# Designing a nanobody against phage tail assembly chaperone G

The target was phage tail assembly chaperone G, from Staphylococcaceae.

Target sequence: MSKSITLTNQNGEQKRYHRNNIKGRQAKKGVRLSLRISALSQSTRPEDIEKVEDYLDQAEEFIVKDLYGNQFTMDEFLDGIDGNNYLEFLMLQLTGSDEDAGKGL

Starting nanobody, numbered sequentially: EVQLVESGGGLVQTGDSLRLSCAASGSLHNVLSSAWFRQAPGKQRELVARVGLMGLTSYADFAKVRFTISRDTAKQTVYLQMSSLRPEDTAVYYCAVFTLDGDYWGQGTQVTVSS

The predicted pose of the binder on its target:
Amino acid sequence: MSKSITLTNQNGEQKRYHRNNIKGRQAKKGVRLSLRISALSQSTRPEDIEKVEDYLDQAEEFIVKDLYGNQFTMDEFLDGIDGNNYLEFLMLQLTGSDEDAGKGL
Amino acid sequence: EVQLVESGGGLVQTGDSLRLSCAASGSLHNVLSSAWFRQAPGKQRELVARVGLMGLTSYADFAKVRFTISRDTAKQTVYLQMSSLRPEDTAVYYCAVFTLDGDYWGQGTQVTVSS
């Protein structure tokens, strides 16, 4: 089963999107982003917090454009995920760890 | 408003163990890291231990062997297990949680280690 994401629109309707098999370049970028975000989360300095925000923006773009091939817009992505679980959701997508895609190790 | 409340401090003797707890009074979201800091009289506040994304931990040199940070995200609680306590561990211990929307600090709990 390929990895997927479920987004909720303004009307409360849920849509599920599946991503294609990613290549090594995409997987490497996802891992690199997740490592940068994780490393910066070890800091409380204001300048490192701005760097985390920059990497979060890059991760969002990577998910929408590279992982899901623009099957949805950035607005549909950001407005369609649960804000309370945003970090957990983002990190799972970047590392390729998705409960829907966990079969067949 | 979410508040962090530390507990588990007290007066102990050299060699004793203590477990500090830090509980949030409400829901915390988008947590980057949770940490314990300490401040002894006349000294600057210093990091003791931190747990962040993907469960990554880091420790100050003085804590690497004797202290363990852990968390129970379901209970929104962070712990600091301290063992082999020494008089120089005497300090007020503060819990801190760093999120995308802001930082939270507890009021602190006193740990006093007698000879």

All structures and changes in binding described here were computed, and none was measured experimentally.

1. Leu32Arg and Ser33Asn changed the nanobody's CDR1, where Leu32 packed against target Ser41 and Ser33 hydrogen-bonded to its backbone. Predicted binding was stronger, and this variant became the parent sequence. Asn33 kept the hydrogen bond, while Arg32 both packed against Ser41 and bonded to its backbone. The added bond may have helped, although neither change was tested alone.

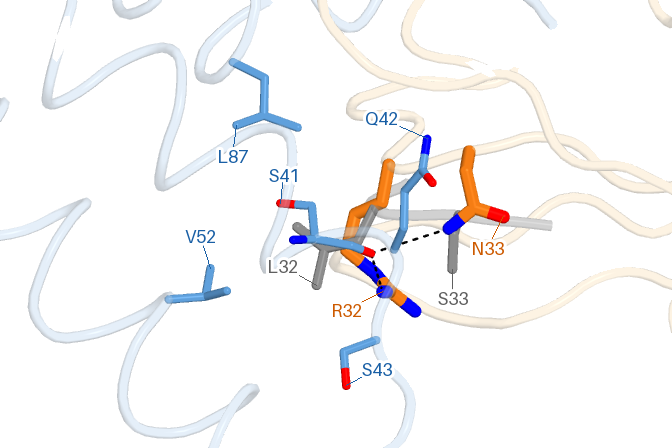
Leu32Arg and Ser33Asn near target Ser41, Gln42 and Ser43, with old side chains gray, new ones orange and target residues blue. Throughout, dashed lines are the polar contacts of just the one model drawn; the text goes by what most predictions agree on, which may be fewer bonds.

2. Leu28Ala shortened a CDR1 side chain that rested on target Leu105. The variant was predicted to bind far more weakly and was dropped. It could not be placed reliably on the target. Leucine's bulk may have supported the loop's shape as well as supplying a contact.

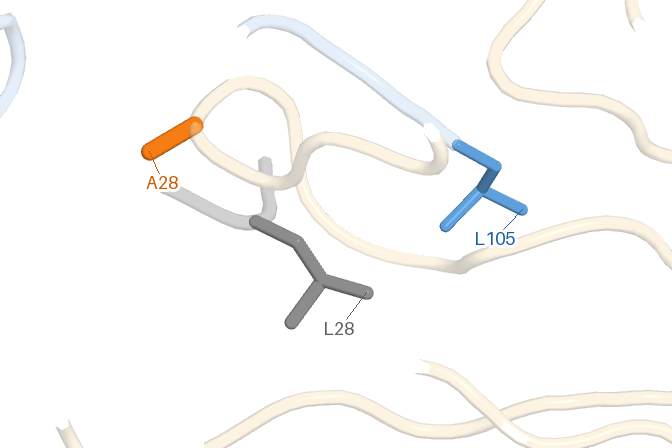
Leu28Ala beside target Leu105, overlaid on the parent's pose.

3. Leu53Arg and Met54Tyr replaced neighbors in CDR2. Leu53 lay against target Ile37 and Ser38, and Met54 against target Ser34, Leu35, Ser38 and Met91. The pair was predicted to be severely damaging and was discarded. No dependable binding arrangement emerged, perhaps because this partly hydrophobic helical surface suited a charge or a rigid ring poorly.

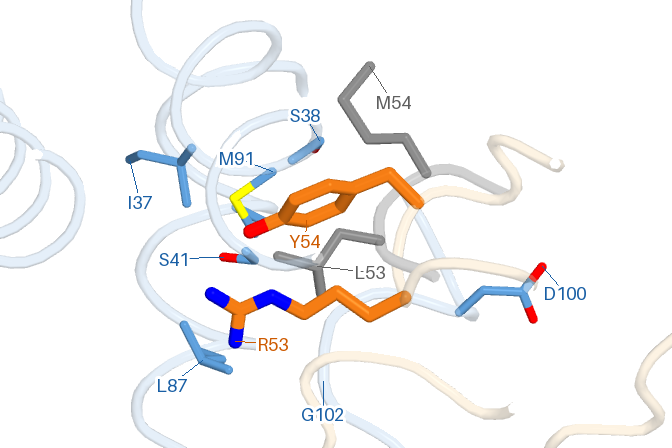
Leu53Arg and Met54Tyr near target Ile37, Ser38 and Met91, overlaid on the parent's pose.

4. Arg32His exchanged the CDR1 arginine that packed on target Ser41 and bonded to its backbone. Predicted binding was much weaker, so arginine stayed. The variant's position on the target was uncertain. Leucine and arginine had both been accommodated here, suggesting that a flexible side chain fitted better than a ring.

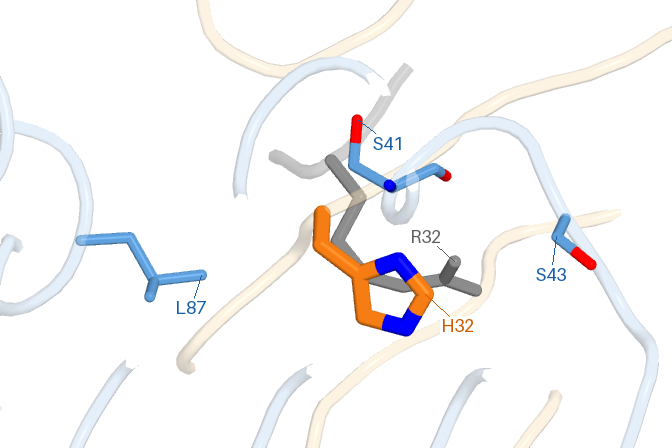
Arg32His with target Ser41, Ser43 and Leu87.

5. Phe98His altered a CDR3 residue that had no consistent target contact in the parent sequence. The change was predicted to be advantageous and was carried forward. His98 packed against target Thr44, whose hydroxyl-bearing side chain may have suited the smaller, more polar ring. Nanobody Leu28 lost touch with target Leu105, so that contact was apparently dispensable.

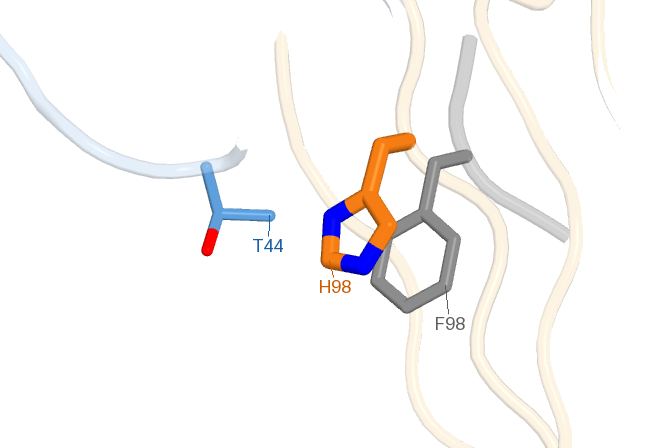
Phe98His beside target Thr44.

6. His98Gln and Leu100Glu changed CDR3, where His98 touched target Thr44 and Leu100 nestled against target Leu56, Tyr86 and Leu87. This variant was predicted to bind much more weakly and was set aside. It had no convincing docked structure. Burying a carboxylate in that hydrophobic patch would be costly, though Gln98 could also have contributed.

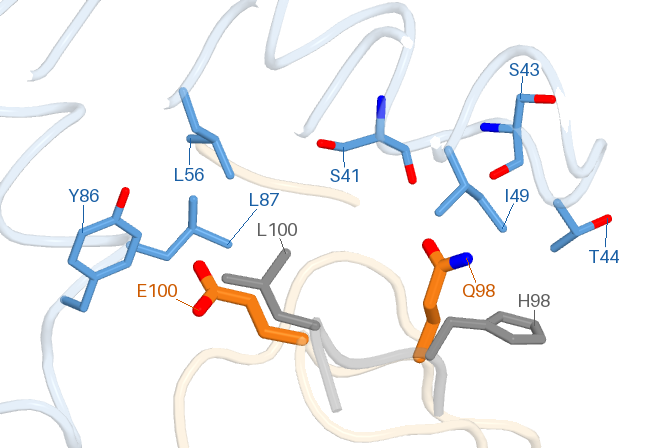
His98Gln and Leu100Glu near target Thr44, Leu56, Tyr86 and Leu87, overlaid on the parent's pose.

7. Gly52Ser and Leu53Arg were made in CDR2. Gly52 grazed target Gln42, while Leu53 now packed against target Ile37, Ser38, Ser41, Leu87 and Met91. Predicted binding was far weaker, and the parent sequence stood. The complex could not be modelled with confidence. Arg53 recurred from variant 3, hinting that charge suited this site poorly, but it was never tested alone.

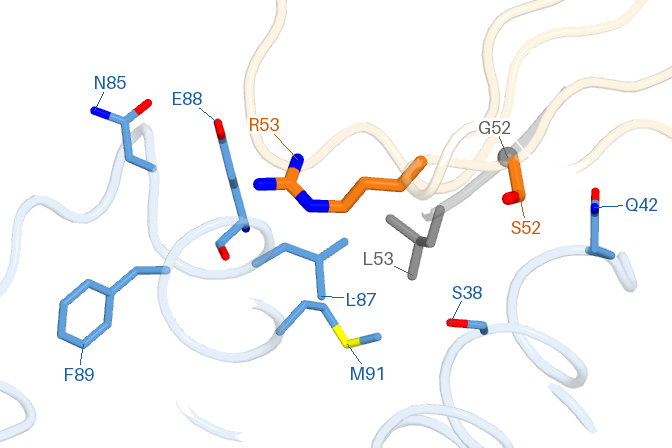
Gly52Ser and Leu53Arg near target Ser38, Gln42, Leu87 and Met91, overlaid on the parent's pose.

8. Asn33Leu replaced the CDR1 amide that hydrogen-bonded to the backbone of target Ser41. The change was predicted to be highly damaging and was not kept. No reliable placement was found. Leucine resembles asparagine in size but cannot make the side-chain hydrogen bond that both serine and asparagine had supplied, which probably explained the loss.

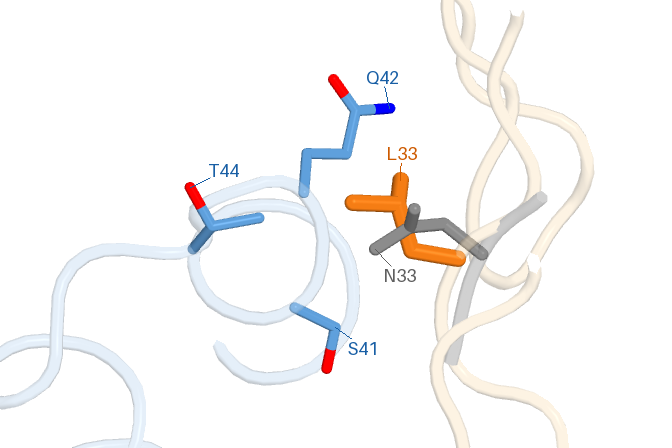
Asn33Leu with target Ser41, Gln42 and Thr44.

9. Arg50Ile in CDR2 was combined with Gly102Arg in CDR3. Arg50 packed against target Gln42 and bonded to its backbone, whereas Gly102 had no lasting contact. The variant was predicted to bind more tightly and became the parent sequence. Ile50 kept the packing without the bond, and Arg102 made no stable contact. Nanobody Asn33 now packed on target Gln42, and framework Phe37 on target Thr44. The compact isoleucine may have allowed a closer fit, but its effect was not separated from that of Arg102.

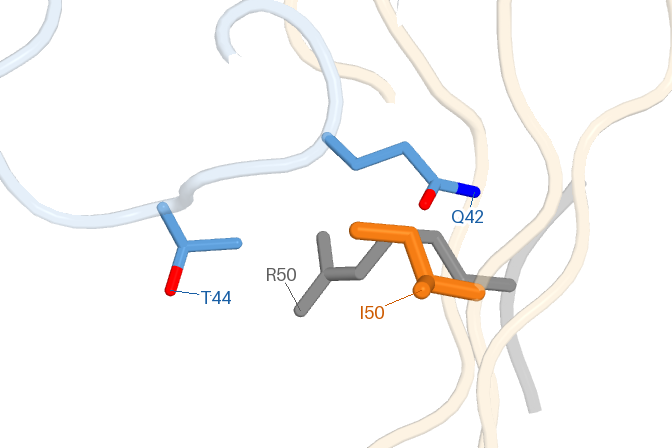
Arg50Ile with target Gln42 and Thr44.

10. Asn30Asp and Leu56Ile changed CDR1 and CDR2, respectively. Asn30 hydrogen-bonded to the backbone of target Gly83, Tyr86 and Leu87 and packed on Leu87, while nanobody Leu56 bonded through its own backbone to target Gln42. Predicted binding was much weaker, and neither change was retained. Ile56 kept its bond and added packing on Gln42. Asp30 added packing on Tyr86 but lost the Gly83 bond, plausibly because aspartate cannot donate to a backbone carbonyl. Either change could have been responsible.

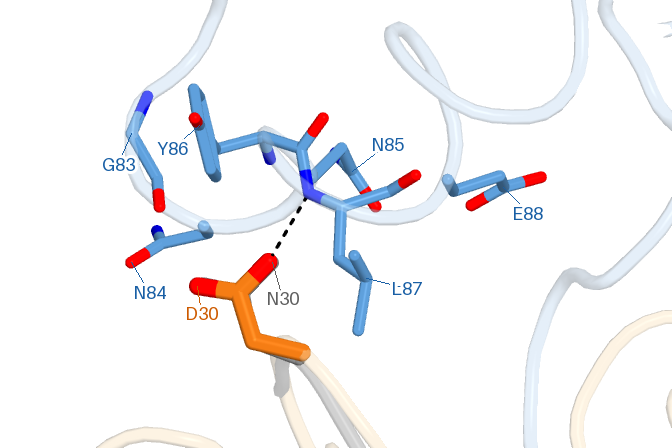
Asn30Asp with target Gly83, Tyr86 and Leu87.

11. Leu56Asn placed an amide at the CDR2 position whose backbone bonded to target Gln42. The variant was predicted to bind more weakly and was dropped. Asn56 kept that bond, packed on Gln42 and added hydrogen bonds to target Ser38 and Gln42. However, nanobody Phe37 lost target Thr44 and nanobody Leu53 lost target Ile37. The new bonds may not have repaid the cost of shedding water and disturbing nearby packing.

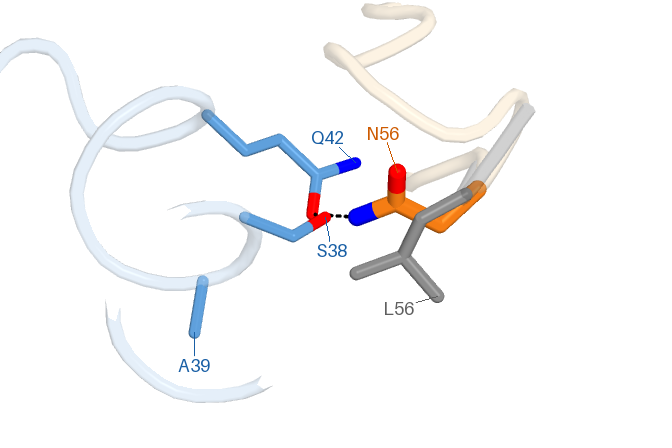
Leu56Asn with target Ser38, Ala39 and Gln42.

12. Leu56Ser put a small hydroxyl side chain at the same position, again backbone-bonded to target Gln42. Predicted binding was weaker, so leucine remained. Ser56 preserved the backbone bond and added a side-chain bond to Gln42. The contacts did not explain the decline, though leucine may have supported CDR2 better than either polar replacement.

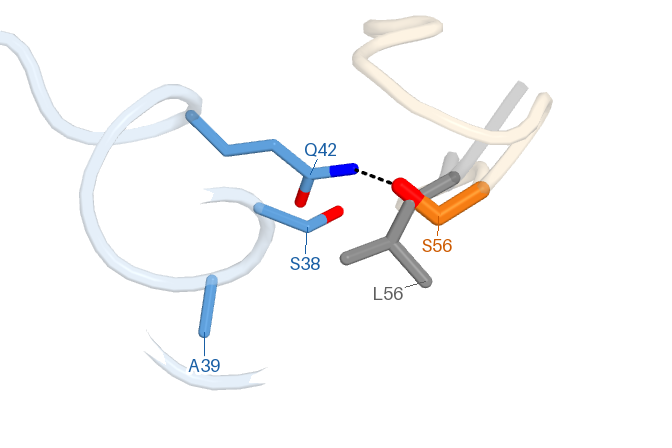
Leu56Ser with target Ser38, Ala39 and Gln42.

13. Gly52Leu added a side chain where CDR2 only brushed target Gln42. This was predicted to be very damaging, and glycine was retained. The variant found no well-defined place on the target. Together with variant 7, this suggested that the position had little room or needed glycine's backbone flexibility.

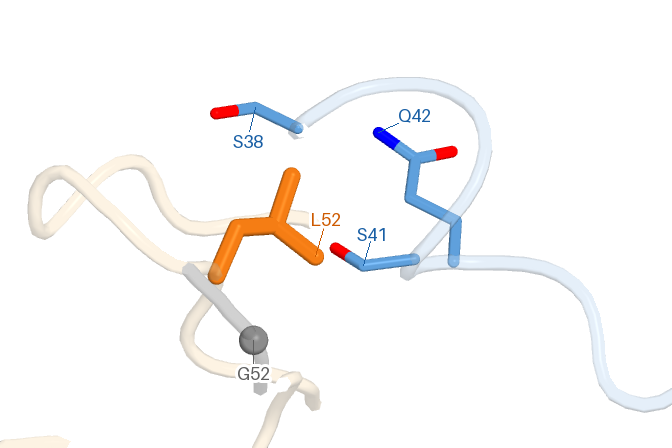
Gly52Leu with target Ser38, Ser41 and Gln42.

14. Val31Tyr enlarged a CDR1 residue in marginal contact with target Leu87. The variant was predicted to bind far more weakly and was discarded. Tyr31 packed against the target's terminal Lys103, Gly104 and Leu105, and nanobody Arg71 also engaged Leu105. Meanwhile, nanobody Leu53 lost target Ile37 and nanobody Leu100 lost target Leu56. Contacts with a probably mobile tail seemed a poor trade for packing on the helices.

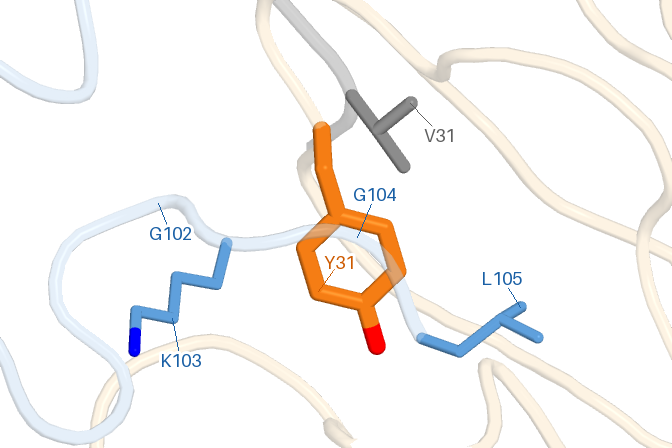
Val31Tyr with target Gly102, Lys103, Gly104 and Leu105.

15. Gly55Gln changed a CDR2 residue with no persistent target contact. It was predicted to be tolerated, leaving binding about the same, and the parent sequence was kept. Gln55 likewise made no persistent contact, although nanobody Met54 reached target Thr95. The new side chain probably faced solvent.

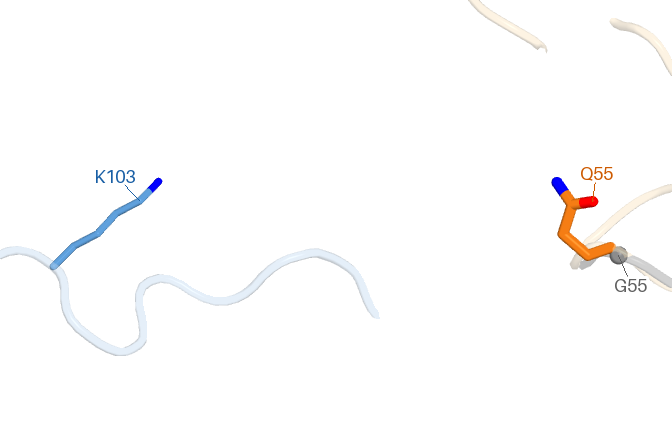
Gly55Gln with target Lys103.

16. Ile50Arg and Leu56Ile changed CDR2 residues that met target Gln42, through packing and a backbone hydrogen bond, respectively. Predicted binding was far weaker, and both changes were dropped. Arg50 regained its bond to the Gln42 backbone and Ile56 kept its own, but nanobody Phe37 lost target Thr44 and nanobody Leu100 lost target Leu56. This fitted the idea that Ile50 allowed closer packing, although Ile56, shared with variant 10, was also suspect.

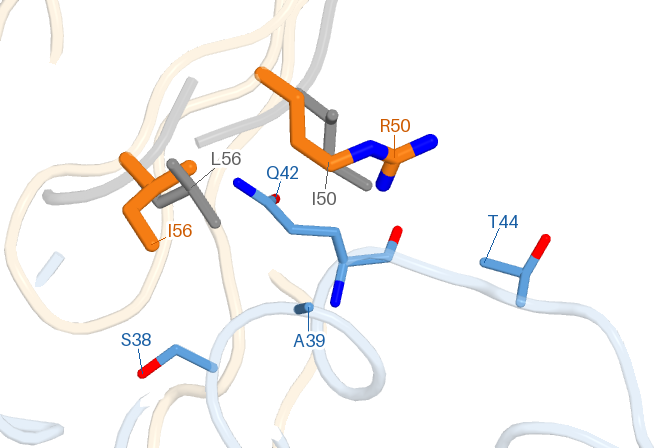
Ile50Arg and Leu56Ile with target Ser38, Gln42 and Thr44.

17. Asn33Phe in CDR1 was paired with Ser58Pro in CDR2. Asn33 bonded to the backbone of target Ser41 and packed on target Gln42, which Ser58 only skimmed. The combination was predicted to be severely damaging and was not adopted. Its binding geometry remained unresolved. Phenylalanine, like leucine in variant 8, could not supply the hydrogen bond, and proline may also have distorted the strand.

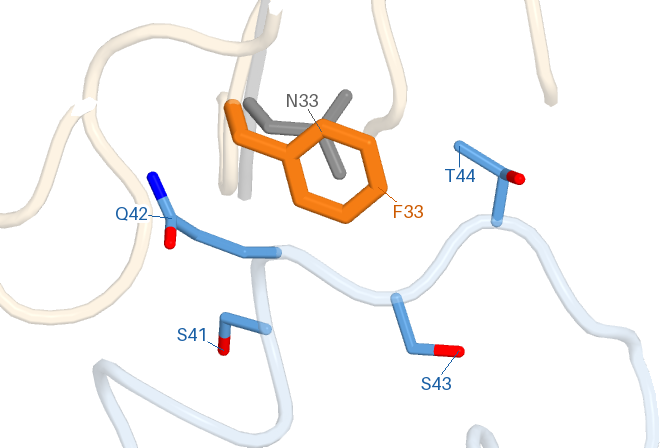
Asn33Phe near target Ser41, Gln42, Ser43 and Thr44, overlaid on the parent's pose.

The best design was variant 9, carrying Leu32Arg, Ser33Asn, Arg50Ile, Phe98His and Gly102Arg. It was predicted to bind far more tightly than the starting nanobody, with moderate confidence in the modelled interface.

Final sequence: EVQLVESGGGLVQTGDSLRLSCAASGSLHNVRNSAWFRQAPGKQRELVAIVGLMGLTSYADFAKVRFTISRDTAKQTVYLQMSSLRPEDTAVYYCAVHTLDRDYWGQGTQVTVSS

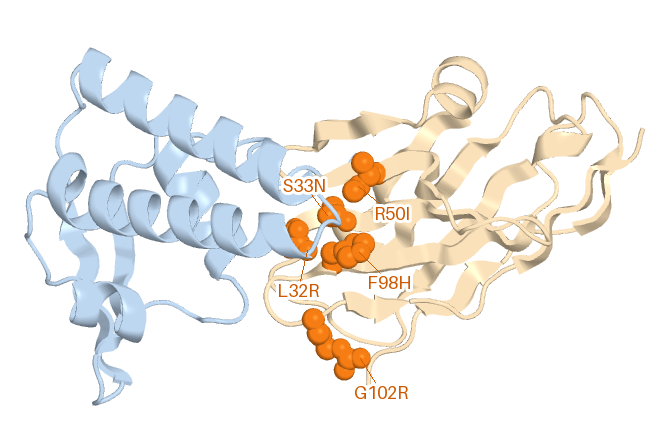
The final complex, with the target pale blue, the nanobody pale orange and side chains that differ from the start as orange spheres.

Against this target, the predictions favored polar CDR1 side chains that hydrogen-bonded to its backbone: Asn30 to Gly83, Tyr86 and Leu87, Arg32 to Ser41 and Ser43, and Asn33 to Ser41. They favored hydrophobic side chains on the target's helices, with Leu53 on Ile37, Ser38 and Ser41, Met54 on Met91, and Leu100 on Leu56, Tyr86 and Leu87. Around target Gln42 and Thr44, the preferred nanobody arrangement combined a compact Ile50, a polar ring at His98, packing by Phe37 and a backbone bond from Leu56.

The predictions argued against shortening nanobody Leu28, adding bulk at 31 or 52, and placing histidine at 32, a nonpolar residue at 33 or a small polar one at 56. Charges at 30, 53 and 100 and isoleucine at 56 also looked unfavorable, though each was tested only alongside another change. Extra hydrogen bonds or contacts with the target's tail did not improve predicted binding when packing on its helices was lost.